How a three-dimensional epitope shapes a helical minibinder: design notes on a SpoVG family protein

The surface this binder covers has two parts. The larger is a helical face near the target's C-terminal end, where alanines and leucines form a shallow greasy strip bordered by arginine, glutamine and acidic residues. The smaller is a neighboring patch of strand and loop, with a leucine, a serine, a glycine, an arginine and an aspartate. A good binder has to satisfy both the greasy strip and its polar rim. The target is a bacterial SpoVG family protein, and the binder is a 91-residue helical minibinder. Every structure and every binding outcome below comes from computation, not from an experiment.

Target sequence: MDSMTLNIPISDVKVRLVNNGTDALVAWASCVVSGAIKLDNIAIRRGQDGSLFLTYPNKRIEPTGRTHSYFHPISSEAAEAVQNAILTQLAALARAAQAQEDRVS
Starting binder sequence: SKFALVIIAVLAAMQVANDDINDDDLIDLVLSALEEMESEEEIKRFFRRILRQLRRLAKKNPKFRKRVRRFLRRLKRRAGKKFPVFRKFLQ

In the starting model, binder helix 1 lies along the greasy strip. Binder Ile8 packs on target Val26 and Leu90, and binder Ala12 on target Leu90 and Ala91. Binder helix 3 covers the loop around target Asp49. The starting binder is the first parent sequence, and each design below is compared with the parent sequence of its moment.

The first design carries Gln15Trp + Ile21Asp. In the parent sequence, Gln15 packs on target Ser51, Leu52 and Leu87, and its side chain hydrogen-bonds to the backbone of Leu52. Ile21 only grazes target Ala91 and Arg95. Binding of the target by this binder after Gln15Trp + Ile21Asp is predicted to deteriorate sharply, so the parent sequence stays. The model finds no reliable placement for the pair, so there are no new contacts to compare. The bulk of Trp15 or the charge of Asp21 near alanine could be to blame.

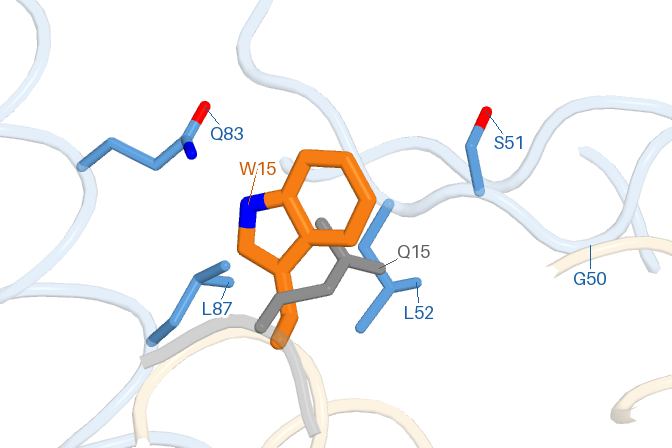
Close-up of Gln15Trp, with the old side chain in gray, the new one in orange, and target residues Gly50, Ser51, Leu52, Gln83 and Leu87 in blue. Here and below, any dashes link polar atoms that lie close in one sampled model; the text counts only contacts that most of the models share.

Next comes Val16Ala + Ile21Phe + Ile43Lys. Val16 packs on target Leu87 and Thr88, Ile21 has its light touch on Ala91 and Arg95, and Ile43 has no steady contact. Introduced into the parent sequence, these mutations produce no net change in predicted binding, and they are not kept. Phe21 now packs on target Ala91 and Ala92, while Ala16 makes only slight contact with Asn84 and Thr88. The larger aromatic surface at 21 may offset what the smaller residue gives up at 16.

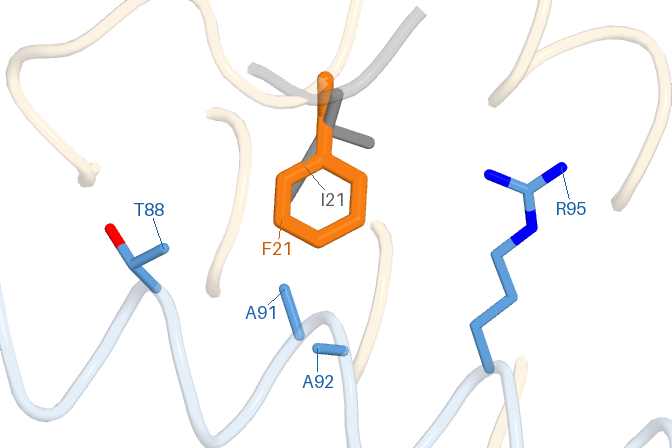
Close-up of Ile21Phe beside target residues Thr88, Ala91, Ala92 and Arg95.

The next design combines Val6Tyr + Asn18Tyr + Arg56Lys. Val6 packs on target Gln98, Asn18 brushes target Asn84, and Arg56 packs on target Asp49. The consequence is preserved binding, as far as the prediction goes, and the parent sequence stands. Tyr6 packs on target Ala94 and hydrogen-bonds to Gln98, and Tyr18 packs on Asn84. Lys56 still packs on Asp49 and adds a hydrogen bond to the backbone of Gln48. Position 56 probably tolerates the swap because it keeps a positive charge near an aspartate.

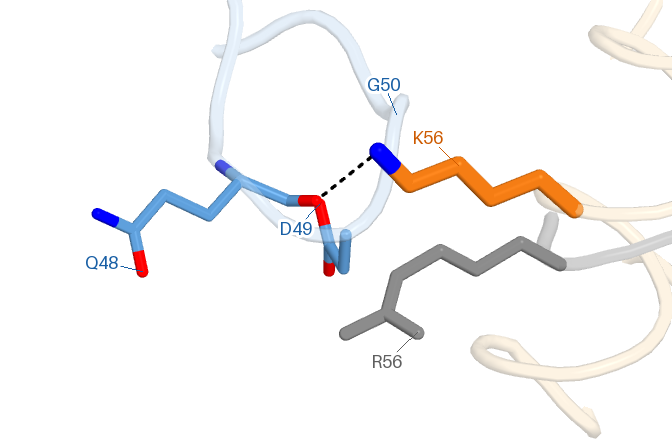
Close-up of Arg56Lys beside target residues Gln48, Asp49 and Gly50.

Now Leu5Ser + Gln15Met + Lys63Leu. Leu5 packs on target Ala97 and Gln98, Gln15 has the contacts described above, and Lys63 forms a salt bridge with target Glu80. With all three in place, predicted binding deteriorates heavily versus the parent sequence, which is retained. Ser5 barely reaches Ala94. Met15 packs on the same three residues but loses the hydrogen bond to Leu52, and Leu63 has no steady contact. Less greasy surface and fewer polar bonds fit the result, though the shares can't be separated.

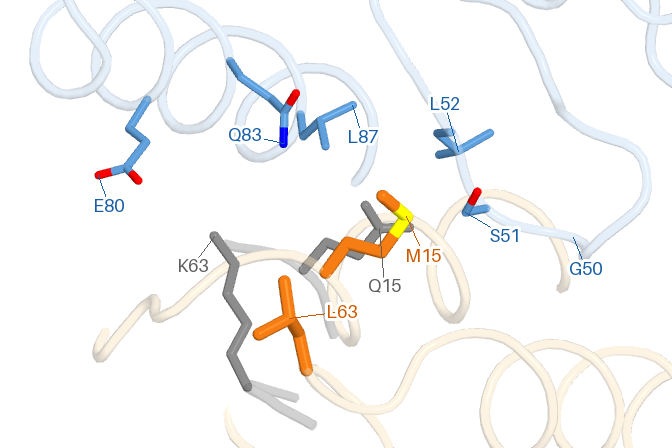
Close-up of Gln15Met and Lys63Leu beside target residues Gly50, Ser51, Leu52, Glu80, Gln83 and Leu87.

Then Lys2Asn + Leu11Gln + Lys60His. Lys2 packs on target Gln98, Leu11 on target Arg46, Gly50 and Leu52, and Lys60 on target Asp49. Binding of the target after these mutations is predicted to remain comparable, and they are not carried forward. Asn2 hydrogen-bonds to target Glu101, Gln11 hydrogen-bonds to Arg46 while still packing on Leu52, and His60 stays on Asp49. Binder Gln53 loses its own hydrogen bond to Arg46, so this looks like an even trade of contacts.

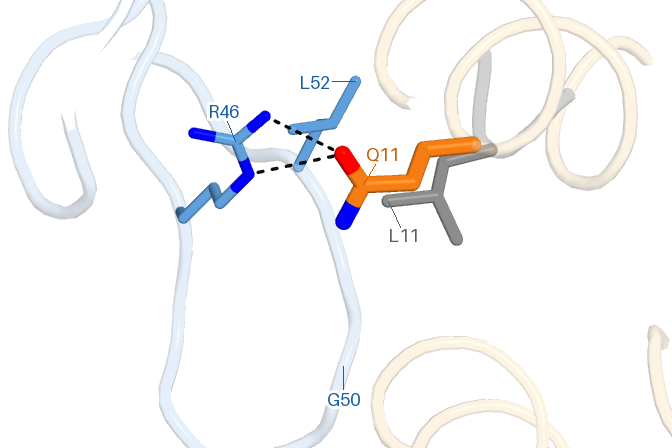
Close-up of Leu11Gln beside target residues Arg46, Gly50 and Leu52.

Leu5Ile + Gln15Leu + Leu57Phe follows. Leu5 and Gln15 have their usual contacts, and Leu57 packs on target Ser51. Introduced into the parent sequence, the trio produces a large predicted loss in binding, and the parent sequence is unchanged. No trustworthy pose emerges, so the contacts can't say which mutation matters. Leucine at 15 does lack the amide that bonds to Leu52, which is one plausible contributor.

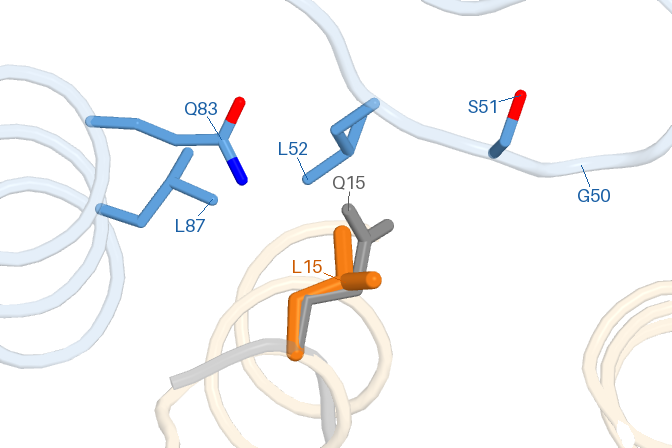
Close-up of Gln15Leu beside target residues Gly50, Ser51, Leu52, Gln83 and Leu87.

The next design has Ala9Ile + Leu11Gln + Asp25Phe. Ala9 lightly touches target Ala91, Ala94 and Arg95, Leu11 packs as before, and Asp25 sits close to target Arg95. The consequence is strongly weakened binding in the prediction, and the mutations are dropped. Yet Ile9 packs on Ala91 and Ala94, and Gln11 hydrogen-bonds to Arg46 and to the backbone of Gly50. Phe25 only skims Gln98. Losing a negative charge near Arg95 may hurt, but the contacts don't account for so large a drop.

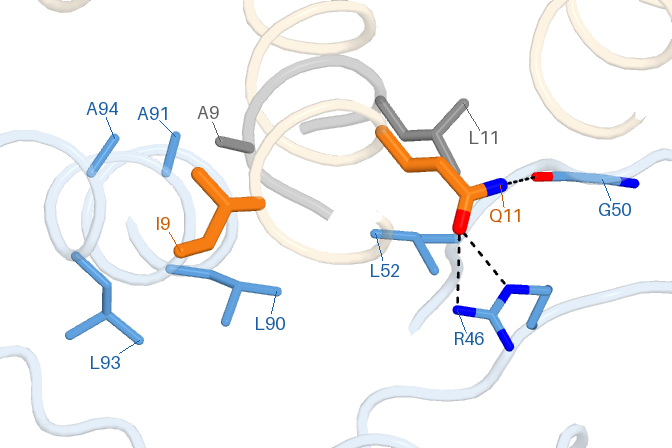
Close-up of Leu11Gln and Ala9Ile beside target residues Arg46, Gly50, Leu52, Leu90, Ala91, Leu93 and Ala94.

Val6Ala + Ala17Ser + Phe64Tyr comes next. Val6 packs on target Gln98, the backbone of Ala17 hydrogen-bonds to target Asn84, and Phe64 has no steady contact. With these mutations, predicted binding improves over the parent sequence, so all three are carried forward. The Ser17 side chain hydrogen-bonds to Asn84, Ala6 only grazes Gln98, and Tyr64 lightly meets Gln83. Binder Leu29 also gains packing on Arg95. A small hydroxyl suits a polar neighbor like Asn84, but the gain belongs to the trio.

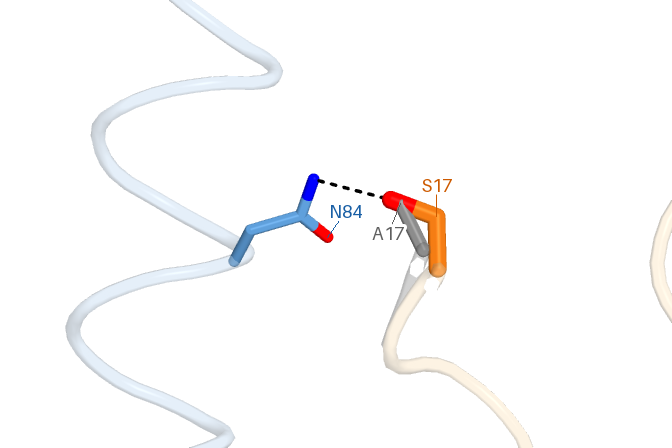
Close-up of Ala17Ser beside target residue Asn84.

On that new parent sequence, the next design tries Ile21Phe + Glu36Ser. Ile21 still only grazes target Ala91 and Arg95, and Glu36 sits near target Asp102, negative facing negative. Binding of the target after this pair is predicted to improve, and both mutations join the parent sequence. Phe21 packs on Thr88, Ala91 and Ala92, while Ser36 has no steady contact. More greasy contact and less charge repulsion are both reasonable explanations, and nothing here separates them.

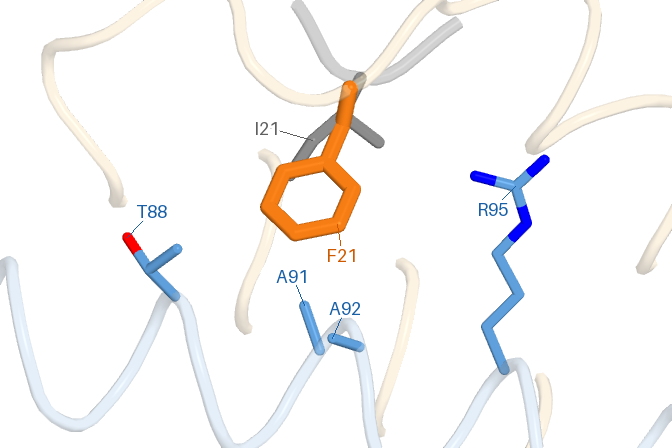
Close-up of Ile21Phe beside target residues Thr88, Ala91, Ala92 and Arg95.

Phe3Tyr + Leu29Thr + Asn61Arg is next. Phe3 has no steady contact, Leu29 packs on target Arg95 and Gln98, and the Asn61 side chain hydrogen-bonds to the backbone of target Asp49. Introduced into the parent sequence, the mutations produce no net change in predicted binding and are set aside. Thr29 keeps the packing and adds a hydrogen bond to Arg95, and Arg61 bonds to Ser51. Lys2, however, loses its contacts with target Glu101 and Asp102, which may cancel the gains.

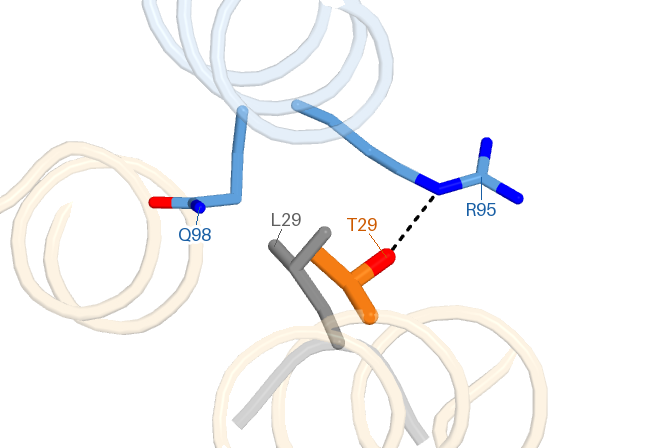
Close-up of Leu29Thr beside target residues Arg95 and Gln98.

Now Lys2Leu + Ala13Met + Ser32Ala. Lys2 packs on target Gln98 and Glu101, forms a salt bridge with Asp102 and hydrogen-bonds to Ser105. Ala13 brushes target Ala91, and Ser32 hydrogen-bonds to Asp102. The consequence is much weaker predicted binding, and the parent sequence remains. Leu2 packs only on Gln98, Met13 packs on Ala91, and Ala32 touches nothing steadily. Leucine and alanine can't replace the lost polar bonds at this acidic edge, a likely part of the cost.

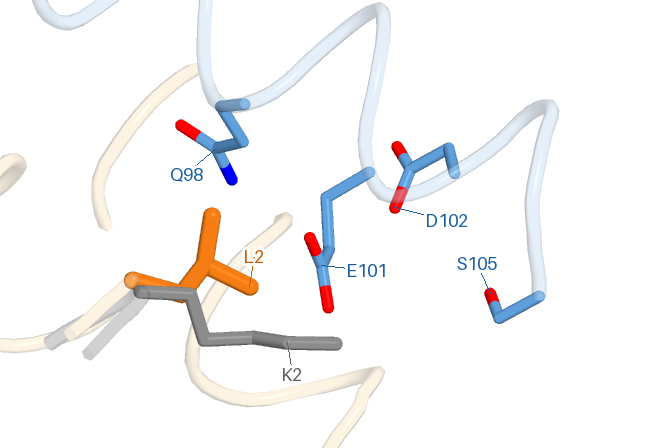
Close-up of Lys2Leu beside target residues Gln98, Glu101, Asp102 and Ser105.

Val16Asn + Ala33Met + Lys60Glu follows. Val16 packs on target Leu87 and Thr88, Ala33 lightly touches Gln98, and Lys60 packs on Asp49. With this trio, predicted binding deteriorates greatly versus the parent sequence, and none of it is kept. Asn16 hydrogen-bonds to Thr88 and packs on Asn84 but leaves Leu87. Met33 packs on Gln98, and Glu60 remains against Asp49. Two negative charges side by side are unfavorable, which may explain part of the drop.

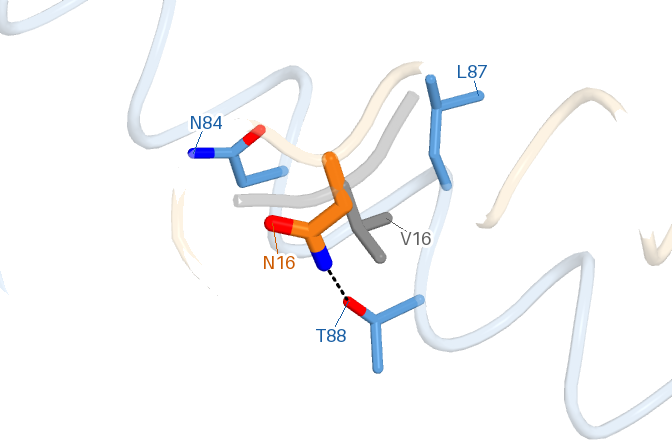
Close-up of Val16Asn beside target residues Asn84, Leu87 and Thr88.

The next design carries Leu5Ile + Arg49Phe + Asn61Asp. Leu5 packs on target Ala97 and Gln98, Arg49 has a salt bridge with target Asp23 though it also sits near Arg46, and Asn61 bonds to the Asp49 backbone. Binding of the target after these mutations is predicted to deteriorate severely, so they go no further. Ile5 keeps its packing and adds Ala94, but Phe49 and Asp61 have no steady contact. The lost polar bonds at 49 and 61 are the likelier problem.

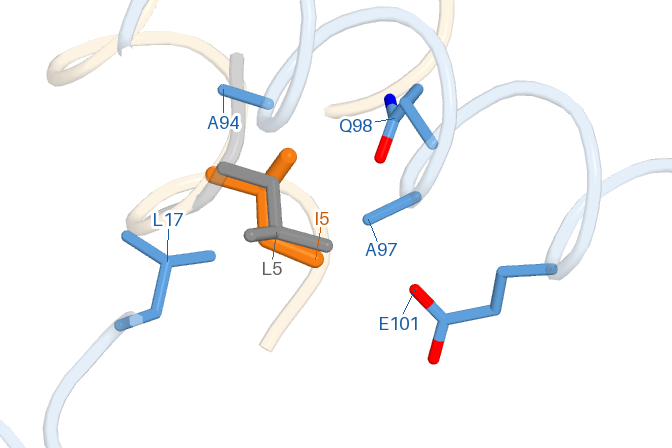
Close-up of Leu5Ile beside target residues Leu17, Ala94, Ala97, Gln98 and Glu101.

Then Ala9Asp + Asp25Met + Leu57Phe. Ala9 packs on target Ala94 and Arg95, Asp25 forms a salt bridge with Arg95, and Leu57 packs on Ser51. Introduced into the parent sequence, these produce a large predicted loss in binding, and the parent sequence holds. Asp9 takes up a salt bridge with Arg95 but no longer packs on Ala94. Met25 barely meets Arg95, and Phe57 stays on Ser51. A charged side chain is a poor match for an alanine surface, which may be why moving the salt bridge doesn't help.

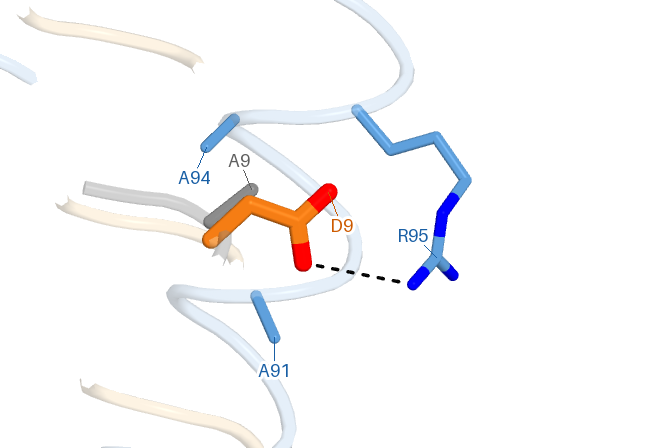
Close-up of Ala9Asp beside target residues Ala91, Ala94 and Arg95.

Phe21Val + Asp25Glu is a smaller change. Phe21 packs on target Thr88, Ala91 and Ala92, and Asp25 holds its salt bridge with Arg95. The consequence is weakened binding, by a plain margin in the prediction, and the pair is not adopted. Glu25 keeps the salt bridge, but Val21 has no steady contact in this pose, and Ser17 loses its hydrogen bonds with Asn84. The missing contacts fit the loss, without showing which mutation causes it.

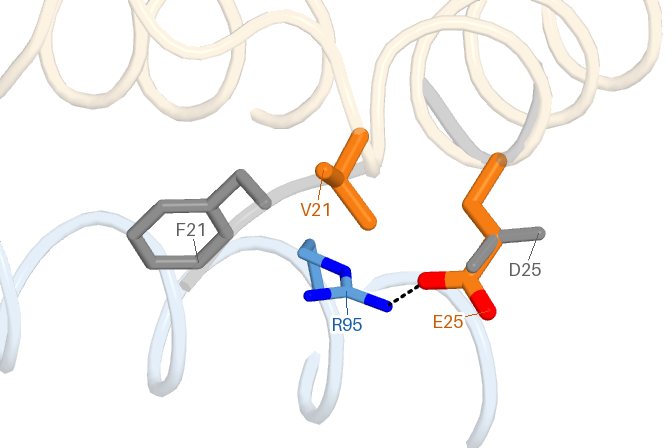
Close-up of Phe21Val and Asp25Glu beside target residue Arg95, with the old binder laid onto the new pose.

The next design is Leu5Val + Ala9Arg + Leu11Met. Leu5 packs on target Ala97 and Gln98, Ala9 on Ala94 and Arg95, and Leu11 on Leu52. With these mutations, predicted binding deteriorates markedly versus the parent sequence, which stays in place. Val5 only grazes Leu17. The Arg9 side chain hydrogen-bonds to the backbone of Ala91, and Met11 packs on Gly50 and Leu52. Binder Leu29 loses Arg95 and Gln98. A long charged residue in alanine's place may disturb the close packing here.

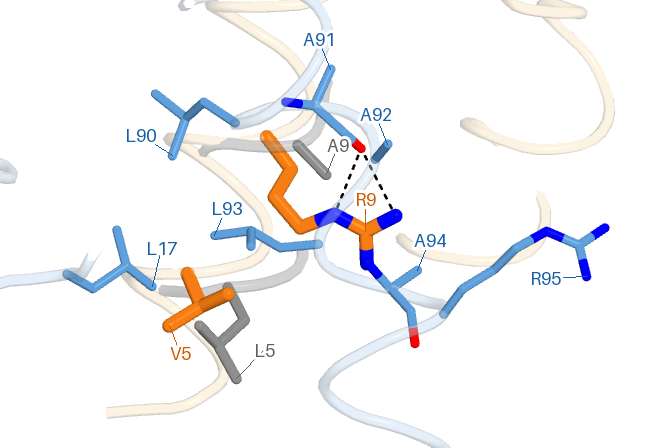
Close-up of Ala9Arg and Leu5Val beside target residues Leu17, Leu90, Ala91, Ala92, Leu93, Ala94 and Arg95.

Phe21Val + Leu29His + Lys60Arg follows. Phe21 has its packing on Thr88, Ala91 and Ala92, Leu29 packs on Arg95 and Gln98, and Lys60 on Asp49. Binding of the target after this trio is predicted to deteriorate plainly, and the parent sequence is kept. His29 and Arg60 hold the same neighbors as before, but Val21 again has no steady contact. Lost packing at 21 is the most visible change, though not a proven cause.

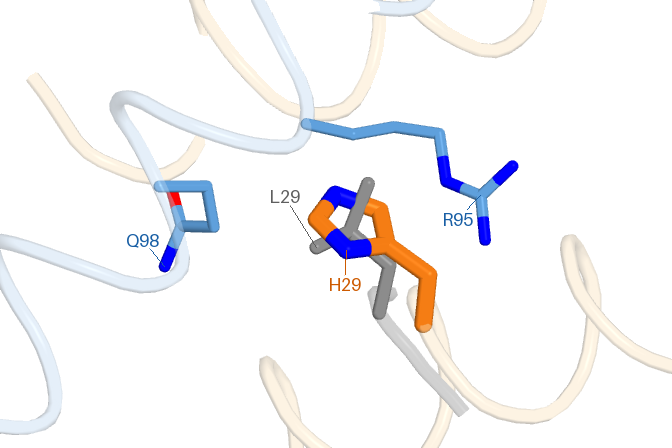
Close-up of Leu29His beside target residues Arg95 and Gln98.

Now Phe21Val + Leu26Val + Leu29Thr. Phe21 and Leu29 start from the contacts just described, and Leu26 has no steady contact. Introduced into the parent sequence, the three produce a predicted gain in binding and are carried forward. Here Val21 does pack, on Thr88 and Ala91. Thr29 keeps Arg95 and Gln98 and adds a hydrogen bond to Arg95, while Val26 lightly touches Arg95. Lys2 loses Glu101 and Asp102. Threonine's mix of methyl and hydroxyl suits position 29, but the gain can't be pinned on it alone.

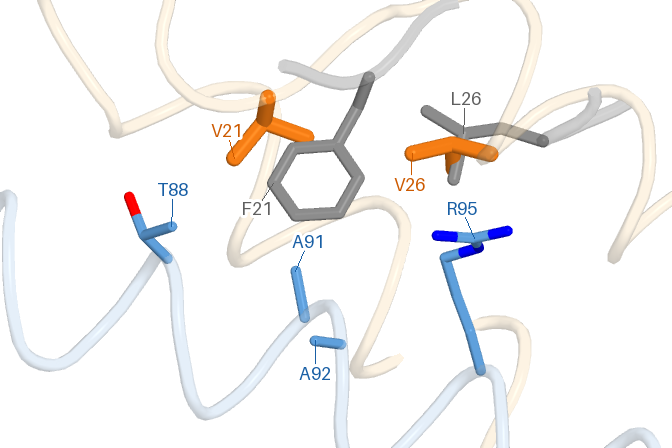
Close-up of Phe21Val and Leu26Val beside target residues Thr88, Ala91, Ala92 and Arg95.

Ala12Leu + Val16Phe is tried on this updated parent sequence. Ala12 packs on target Leu87, Leu90 and Ala91, and Val16 on Asn84 and Leu87. The consequence is far weaker predicted binding, so the parent sequence is unchanged. The model offers no dependable pose to read contacts from. Both mutations add bulk where smaller residues already pack closely, so crowding is a fair guess.

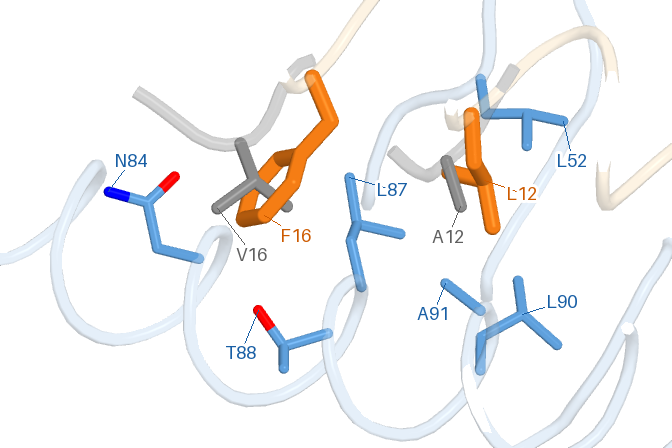
Close-up of Ala12Leu and Val16Phe beside target residues Leu52, Asn84, Leu87, Thr88, Leu90 and Ala91.

That leaves the design with Phe21Val + Leu26Val + Leu29Thr as the best overall. Relative to the starting binder it carries Val6Ala + Ala17Ser + Ile21Val + Leu26Val + Leu29Thr + Glu36Ser + Phe64Tyr, and it is predicted to bind far better.

Final binder sequence: SKFALAIIAVLAAMQVSNDDVNDDDVIDTVLSALESMESEEEIKRFFRRILRQLRRLAKKNPKYRKRVRRFLRRLKRRAGKKFPVFRKFLQ

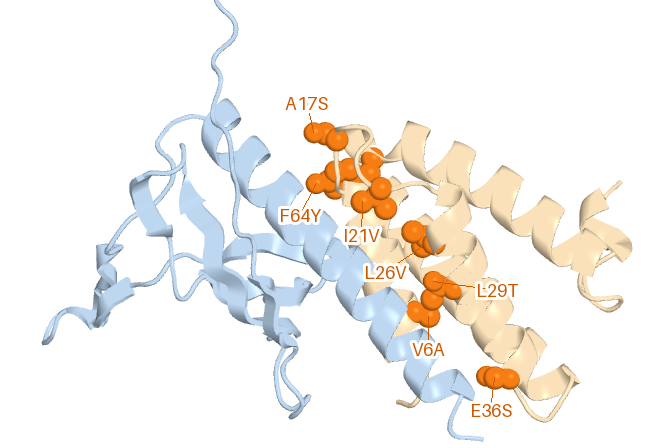
The whole final complex, with the target in pale blue, the binder in pale orange, and the side chains that differ from the start shown as orange spheres.

So what does this target seem to want? Along the greasy strip, the predictions favor closely fitted nonpolar residues on binder helix 1: Leu5, Ile8, Ala9 and Ala12. Every design that changes 5, 9 or 12 fares far worse, always with other mutations present, so keep leucine at 5 and small alanines at 9 and 12. Val16 belongs to the same surface. Alanine is tolerated there in one combination, while the designs with asparagine or phenylalanine do badly.

Gln15 deserves the most caution. It combines packing with a hydrogen bond to the Leu52 backbone, and the designs with Trp, Met or Leu there all drop sharply. Leu11 is less strict, since glutamine holds steady in one design and appears in a poor one.

At the polar rim, the predictions favor Ser17 facing Asn84, Asp25 facing Arg95, and Thr29 on Arg95 and Gln98. Position 21 wants a nonpolar residue that actually reaches Thr88 and Ala91. Phenylalanine does so, and valine does so only in some contexts.

Near target Asp49, keep positive or neutral polar residues at 56, 60 and 61, and avoid adding acids. Near Asp102, avoid another negative charge at 36. Lys2 can bond to the acidic edge, but the final model manages without its contacts there, so it looks helpful rather than essential. Because nearly all of these lessons come from combined mutations, single-mutation tests would be the best way to firm them up.